An aspartate in a surface loop of the yeast protein HMF1 marks the centre of this antibody's site, flanked in the sequence by a serine and a glycine. The binder is an Fv, whose heavy and light chains are each numbered sequentially.

Target sequence: MKQVTWEQVGQKFNPILSPAYISNGLVLSSGSVGVRSDGVVAETAAEQTTLAIENMKTVLEKSGSNLNKVVKVLLFITDEKDSKVVNEVYHKYFPHSPARSCVIVKFPSTSLKVELECVAEVV

Starting design: VH: QVQLVQSGAEVKKPGASVKVSCKAFGYTFTKGSIHWVRQAPGQGLEWVGWINPEVGMENYAQKFQGRVTMTRDTSISTAYMELSRLRSDDTAVYYCARRGDGGRFSVIWGQGTMVTVSS VL: DIQMTQSPSSVSASVGDRVTIACRASESVRKYLNWYQQRPGKAPQLLIYAATSLRSGVPSRFSGSGSGTDFTLTINSLQPEDFATYYCQQTFSVPNTFGGGTKLEIK

Folding the sequences together gives this model.
Amino acid sequence: MKQVTWEQVGQKFNPILSPAYISNGLVLSSGSVGVRSDGVVAETAAEQTTLAIENMKTVLEKSGSNLNKVVKVLLFITDEKDSKVVNEVYHKYFPHSPARSCVIVKFPSTSLKVELECVAEVV
Amino acid sequence: QVQLVQSGAEVKKPGASVKVSCKAFGYTFTKGSIHWVRQAPGQGLEWVGWINPEVGMENYAQKFQGRVTMTRDTSISTAYMELSRLRSDDTAVYYCARRGDGGRFSVIWGQGTMVTVSS
Amino acid sequence: DIQMTQSPSSVSASVGDRVTIACRASESVRKYLNWYQQRPGKAPQLLIYAATSLRSGVPSRFSGSGSGTDFTLTINSLQPEDFATYYCQQTFSVPNTFGGGTKLEIK
Repeated sequence: MKQVTWEQVGQKFNPILSPAYISNGLVLSSGSVGVRSDGVVAETAAEQTTLAIENMKTVLEKSGSNLNKVVKVLLFITDEKDSKVVNEVYHKYFPHSPARSCVIVKFPSTSLKVELECVAEVV
Repeated sequence: QVQLVQSGAEVKKPGASVKVSCKAFGYTFTKGSIHWVRQAPGQGLEWVGWINPEVGMENYAQKFQGRVTMTRDTSISTAYMELSRLRSDDTAVYYCARRGDGGRFSVIWGQGTMVTVSS
Repeated sequence: DIQMTQSPSSVSASVGDRVTIACRASESVRKYLNWYQQRPGKAPQLLIYAATSLRSGVPSRFSGSGSGTDFTLTINSLQPEDFATYYCQQTFSVPNTFGGGTKLEIK
């Protein structure tokens, strides 16, 4: 198994978790959220979904993979009323329909509406 | 009125650490991000990084990775930047700046904190 | 990292002149570009965001244009208070890099 480091993805070192691990030809990613490059959390669930997936895309690309190699997703949302708009954005990025669970949760932050993690094949 | 007030000037020796504070007034501290930007004497602006005080996410410029830590205390609406293993070329004014969301794209700057590193 | 190149590094001009300052990104930053004004001894202040949008309270003699890699700040009919240093900053990607600055001096 191989750790993907925070340095490789251009983020602050965190001793508790890694952005991803590579094992047996798979990338196993941590959750990504909808934060812009200037550190501001996007306002709407749709915008947060786009940003979270773009942030995940960066982790995958630095890990030797990409979005079209994703085979498993775990999707977290905070409000069932957002499900339709989240799925509309999600489907644009994942037209190959990877295996998925979607769960309604609470986050410590009230601004967060969406988080995703995934398993992808190494290219 | 929206305002960021920074801690006072510091004089440090090489190898020491400095921790600069940035206290926010007049807005919900957890809304937006706090950026840190430095300016060496007679030089331009250099981005150091940001922290989002609500979610606790941070991002640093590569050259500061391993030497800078950005934290916050939401109970007193204060952000902090700590820079360790100081060198003479870390001598600069350190600014905090708040960037918000909500369509105005406002950026509010603190007054700056002079950090001088000399033997 | 996206490099931001400003030109010129300094300009001498008179009250009433029109001044143009350029900022070029090493790769597209779309419209994610801010302009700041910094007077001597003061913190920078936001003038323009999203390449072309004036911040509330900024005089209309300031304007921004451009997208992608090439951006311009224009000051029509310079006033005494406009003599300062101007910086661009991209906010498209981390690190959110600044240009090197353009110092605007009285002739």

All structures and binding outcomes described here are computed, and none is measured.

In the starting model, heavy Ser33, His35, Trp50 and Asn52 hydrogen-bond to the backbone of the target's Ser37–Asp38–Gly39 segment, while light CDR3 meets Ser37. Heavy CDR2 also reaches a second target loop, Ser109 to Leu112, and heavy Glu58 pairs with target Lys12. Each candidate is made from the incumbent, the best design so far, and compared with it.

## Heavy Trp50→Thr

Heavy Trp50, in CDR2, lies against target Ser37, Asp38 and Gly39 and hydrogen-bonds to the Ser37 backbone. Threonine in its place is predicted to be severely damaging. No reliable pose emerges, but so small a side chain probably cannot replace the indole's broad face or reach its hydrogen-bond partner.

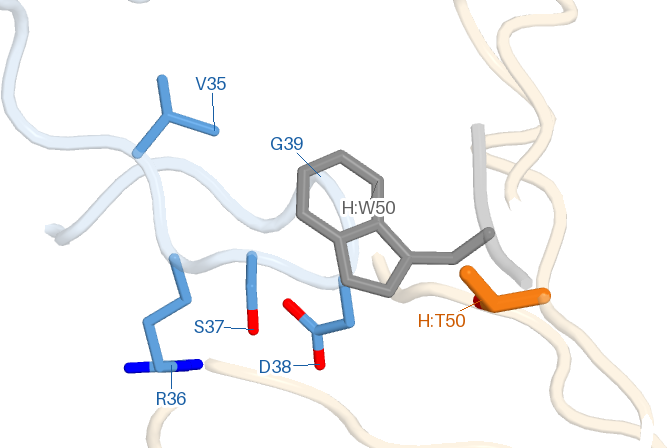
Heavy Trp50→Thr, with the old side chain gray, the new one orange and target Val35 to Gly39 blue. Here and below, any dashes link polar atoms that lie close in one sampled model; a bond that most other predictions lack is treated as absent in the text.

## Heavy Asp101→Gly

In CDR3, heavy Asp101 forms a salt bridge with target Arg36 and touches Val40, but also lies near the like charge of Glu43. Glycine is predicted to be tolerated, with no clear change, and the incumbent stays. It only grazes target Val40, Val41 and Glu43. Losing an attraction and a repulsion together may leave the balance even.

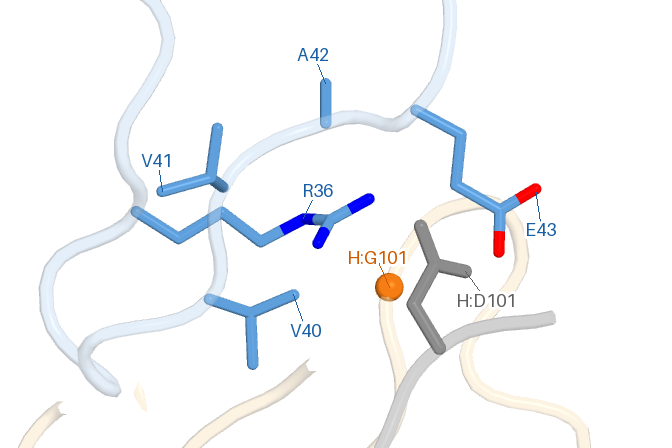
Heavy Asp101→Gly beside target Arg36, Val40, Val41 and Glu43.

## Heavy Glu54→His

Heavy Glu54, in CDR2, hydrogen-bonds to the side chains of target Ser109, Thr110 and Ser111, and to the backbone of the latter two. The predicted effect of histidine is strongly negative, and the complex cannot be placed with confidence. A carboxylate can accept bonds from several hydroxyl and amide groups at once, an arrangement an imidazole is unlikely to reproduce.

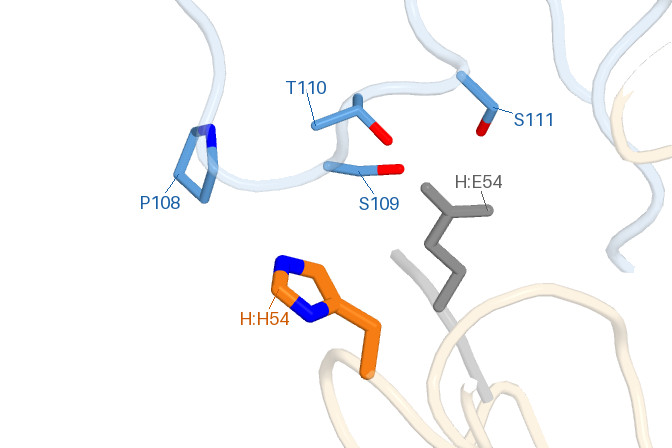
Heavy Glu54→His with target Pro108 to Ser111.

## Heavy Gly32→Glu

Heavy Gly32, in CDR1, makes only glancing contact with target Gly39 and Val40. Glutamate here is predicted to be highly damaging and leaves the binding geometry uncertain. The sparse original contacts do not explain this; the position may lack room for a side chain or need glycine's backbone freedom.

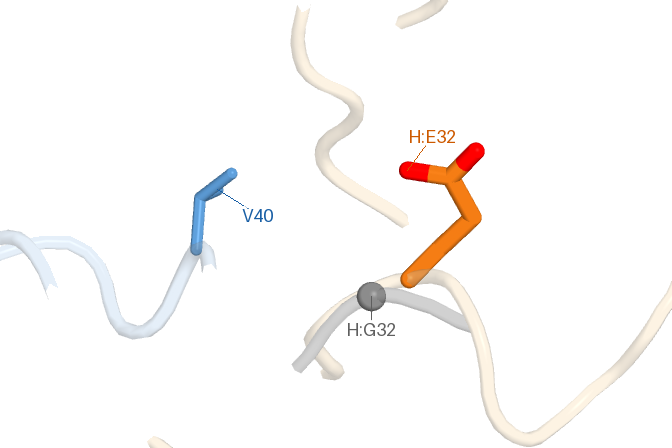
Heavy Gly32→Glu near target Val40.

## Heavy Val55→Gln

Heavy Val55, in CDR2, rests against target Leu112. Changing it to glutamine has a large negative predicted effect. There is no trustworthy pose to inspect, though a polar amide is plausibly a poor partner for a leucine, since it gives up water without gaining hydrogen bonds.

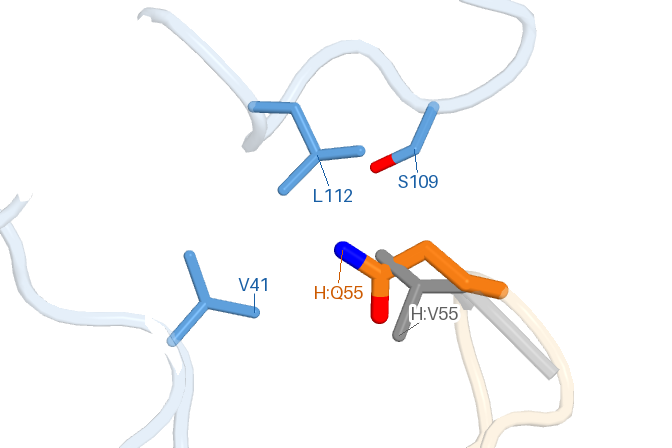
Heavy Val55→Gln, laid onto the incumbent's pose, with target Val41, Ser109 and Leu112.

## Heavy Ser33→Ile

Heavy Ser33, in CDR1, hydrogen-bonds to the backbone of target Asp38 and sits against Gly39. Isoleucine is predicted to be very damaging, and its contacts cannot be assigned reliably. The edit removes the hydroxyl and probably forces a branched group into a tight space.

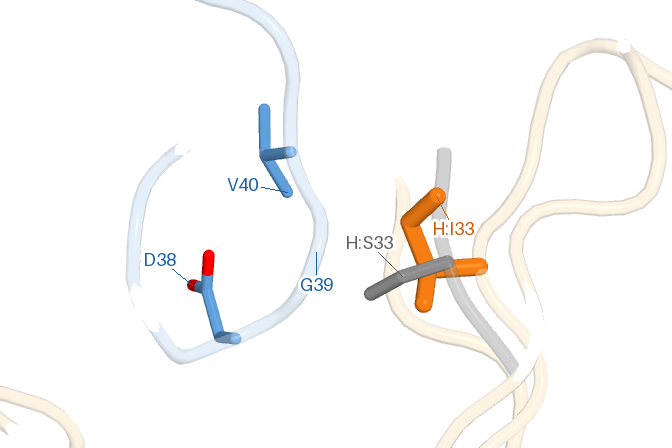
Heavy Ser33→Ile with target Asp38, Gly39 and Val40.

## Heavy Ser33→Tyr

This candidate exchanges the same serine, the partner of target Asp38 and Gly39, for a hydroxyl-bearing ring. The predicted effect is sharply negative, with no dependable model of the complex. Tyrosine's hydroxyl lies much farther from the main chain and presumably cannot take over the serine's bond.

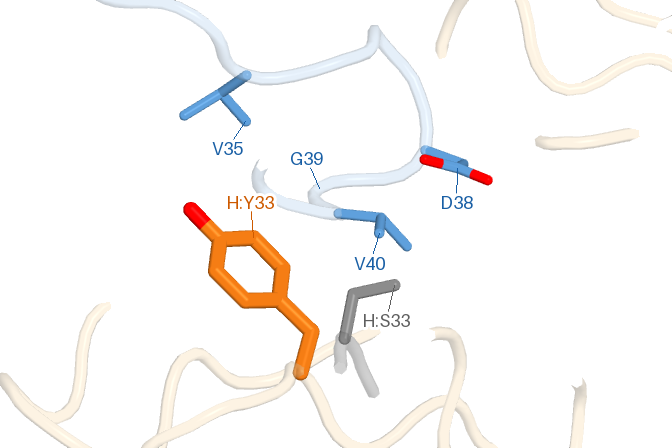
Heavy Ser33→Tyr with target Val35 and Asp38 to Val40.

## Heavy Ser33→Phe

Phenylalanine puts a nonpolar ring where serine meets the target's Asp38 backbone. It too is predicted to be severely damaging, and the pose is unresolved. Together, the replacements suggest that this close approach to the target loop calls for a small hydrogen-bonding residue.

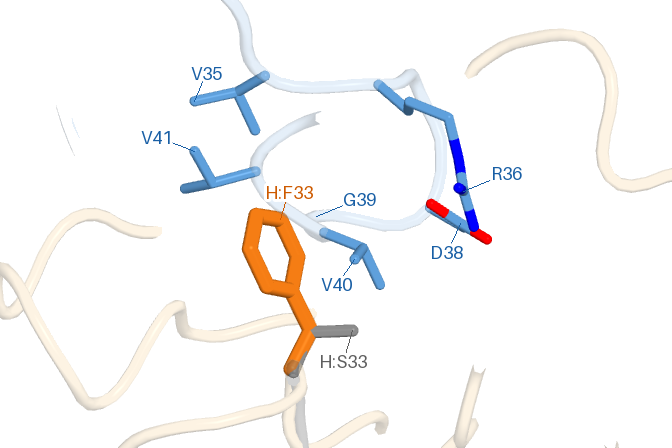
Heavy Ser33→Phe, superposed on the incumbent's pose, with target Val35, Arg36 and Asp38 to Val41.

## Heavy Asn52→Thr

From CDR2, heavy Asn52 hydrogen-bonds to the backbone of target Gly39. Threonine has a strongly negative predicted effect and yields no convincing pose. Although polar, it is shorter and branches earlier, so its hydroxyl may fall short of the point the amide reaches.

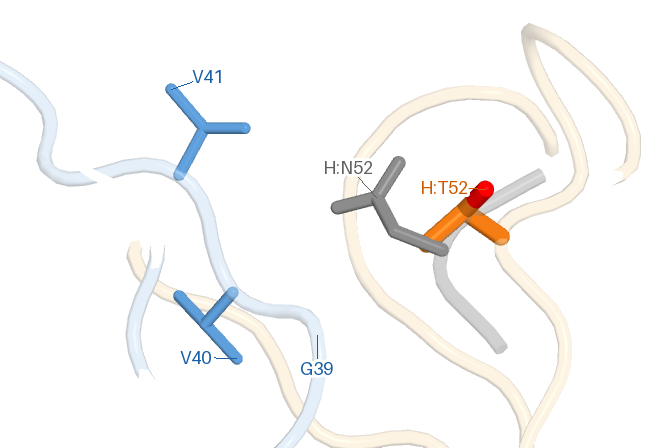
Heavy Asn52→Thr beside target Gly39, Val40 and Val41.

## Heavy Gly32→Gln

Here an uncharged glutamine replaces the glycine that skims target Gly39 and Val40. The edit is predicted to be highly damaging, again without a credible complex. Because glutamine and glutamate fare alike, bulk or backbone shape is a likelier cause than charge.

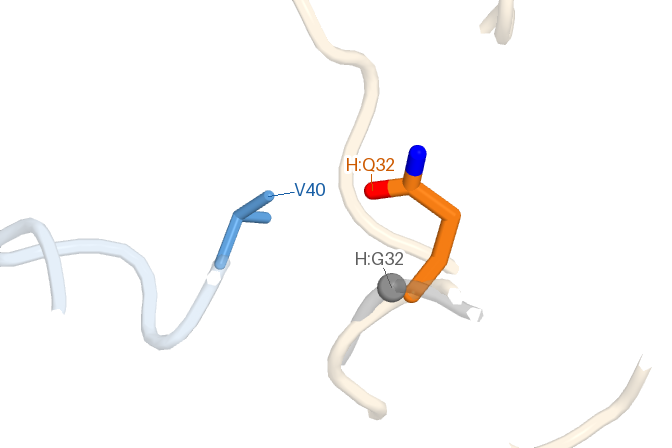
Heavy Gly32→Gln, placed on the incumbent's pose, near target Val40.

## Light Val94→Tyr

Light Val94, in CDR3, leans on target Ser37. For tyrosine the predicted effect is large and negative. Its contacts remain uncertain, but the ring may crowd the place where the light chain meets the target loop.

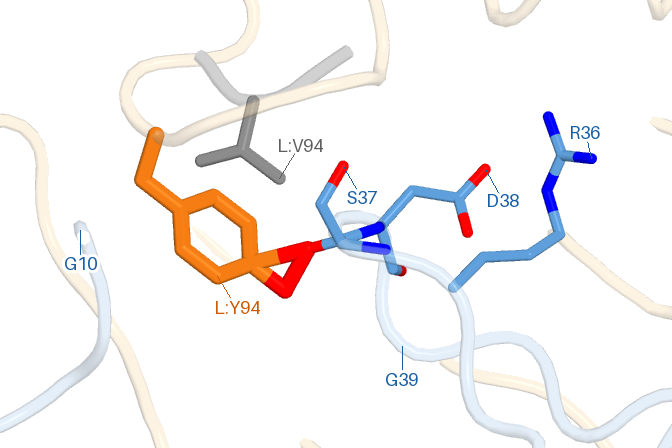
Light Val94→Tyr with target Gly10 and Arg36 to Gly39.

## Heavy Glu54→Leu

Leucine replaces the glutamate that bonds to target Ser109, Thr110 and Ser111. This candidate is predicted to be severely damaging to binding and has no well-defined pose. A hydrocarbon side chain cannot make those bonds, which, with the histidine result, points to a need for the carboxylate.

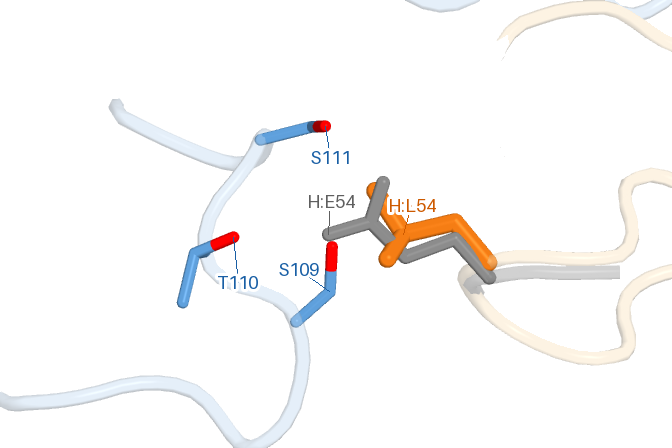
Heavy Glu54→Leu, overlaid on the incumbent's pose, with target Ser109, Thr110 and Ser111.

## Heavy Val55→Leu

The valine touching target Leu112 gives way to a side chain one carbon larger. Leucine is predicted to be strongly advantageous, and this candidate becomes the incumbent. Its partner is still Leu112, so the contacts alone do not account for the gain. The longer reach may give a snugger nonpolar fit without the polarity of glutamine.

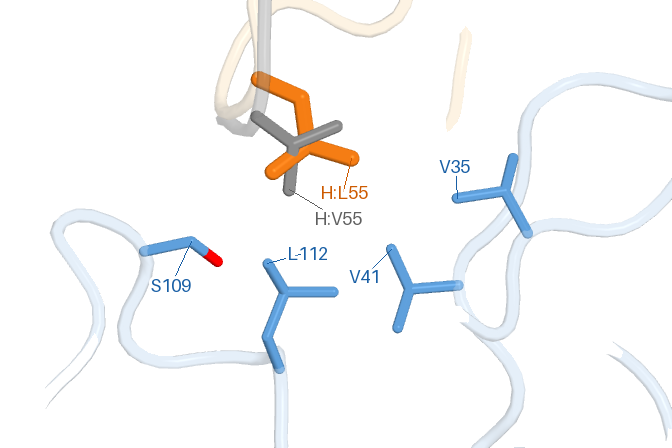
Heavy Val55→Leu among target Val35, Val41, Ser109 and Leu112.

## Heavy Arg99→Tyr

In the new incumbent, heavy Arg99 of CDR3 lies against target Asp38 and forms a salt bridge with it. The predicted effect of tyrosine is positive, and the edit is carried forward alongside heavy Leu55.

Tyrosine keeps the packing against Asp38 without the charge pair, and the light chain's contacts shift. Light Thr91 now touches Asp38, and light Asn96 bonds to the backbone of target Ser37. Meanwhile Ser37 loses its bonds to the backbones of light Thr91 and Ser93, and its close contact with light Val94. Salt bridges carry a desolvation cost, so this one may be worth less than the ring's fit and the accompanying rearrangement.

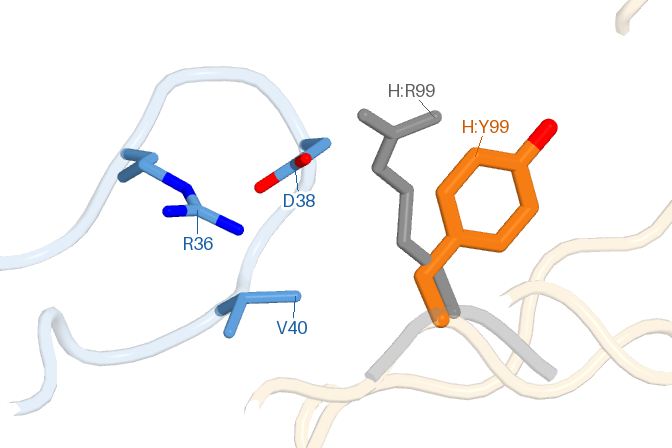
Heavy Arg99→Tyr with target Arg36, Asp38 and Val40.

## Light Val94→Ala

Light Val94 now only brushes target Ser37. Alanine is predicted to be tolerated, ranking about level with the incumbent, and is not adopted. The backbones of light Ala94 and Ser93 bond to Ser37, while light Asn96 switches from that serine's backbone to its side chain. Set beside the tyrosine result, this suggests that compactness matters more here than valine's particular shape.

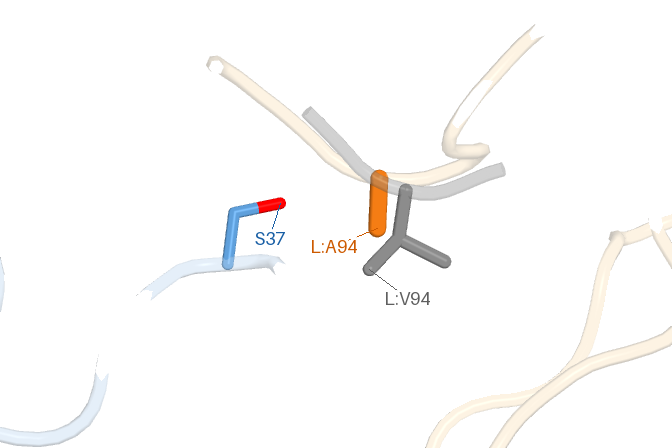
Light Val94→Ala beside target Ser37.

## Heavy Leu55→Phe

An aromatic ring replaces the leucine resting on target Leu112. The edit is predicted to be damaging, so the incumbent stands. Phenylalanine reaches target Val41 and Ser109 as well as Leu112, but heavy Met57 loses its packing against target Val35, as does heavy Glu58 against target Lys12. The ring may be too bulky, gaining its own contacts by displacing the rest of CDR2.

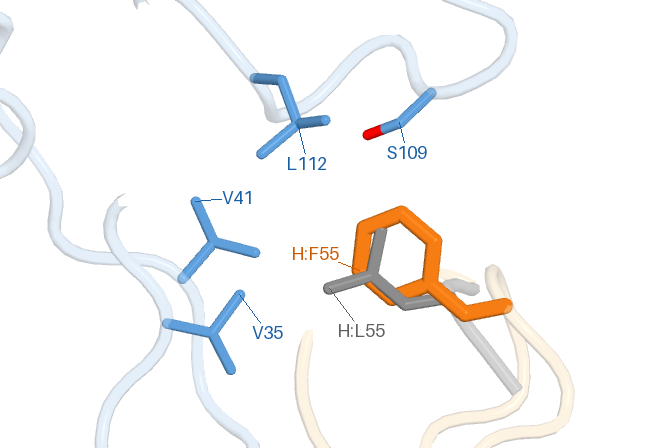
Heavy Leu55→Phe among target Val35, Val41, Ser109 and Leu112.

## The design and its site

The best design overall carries heavy Val55→Leu + heavy Arg99→Tyr, and its predicted binding ranks far above that of the start, with a confidently modelled interface.

Final design: VH: QVQLVQSGAEVKKPGASVKVSCKAFGYTFTKGSIHWVRQAPGQGLEWVGWINPELGMENYAQKFQGRVTMTRDTSISTAYMELSRLRSDDTAVYYCARYGDGGRFSVIWGQGTMVTVSS VL: DIQMTQSPSSVSASVGDRVTIACRASESVRKYLNWYQQRPGKAPQLLIYAATSLRSGVPSRFSGSGSGTDFTLTINSLQPEDFATYYCQQTFSVPNTFGGGTKLEIK

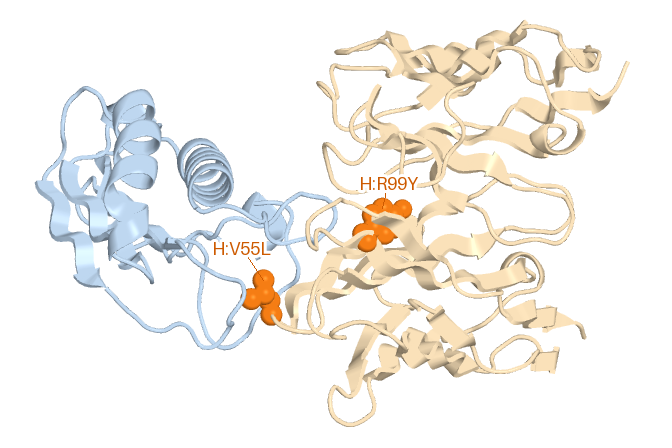
The whole final complex, with the target pale blue, the binder pale orange and the side chains of heavy Leu55 and Tyr99 as orange spheres.

The predictions favor a binder that grips the backbone of target Ser37 to Gly39 with closely fitted side chains: a small hydroxyl at heavy 33, an indole at heavy 50 and an amide at heavy 52, joined in the model by the untested heavy His35. At the second target loop, they favor a carboxylate at heavy 54 for Ser109 to Ser111, and a medium-sized aliphatic residue at heavy 55 for Leu112, leucine being the best of those tried.

Charge pairing appears less important where it is tested: tyrosine is preferred to arginine at heavy 99, opposite target Asp38, and heavy 101 can give up its salt bridge. Heavy 32 is best left as glycine and light 94 kept small. The changes to avoid, on these predictions, are added bulk at heavy 32, heavy 33 or light 94, shorter side chains at heavy 50 or 52, loss of the acid at heavy 54, and a polar or oversized residue at heavy 55.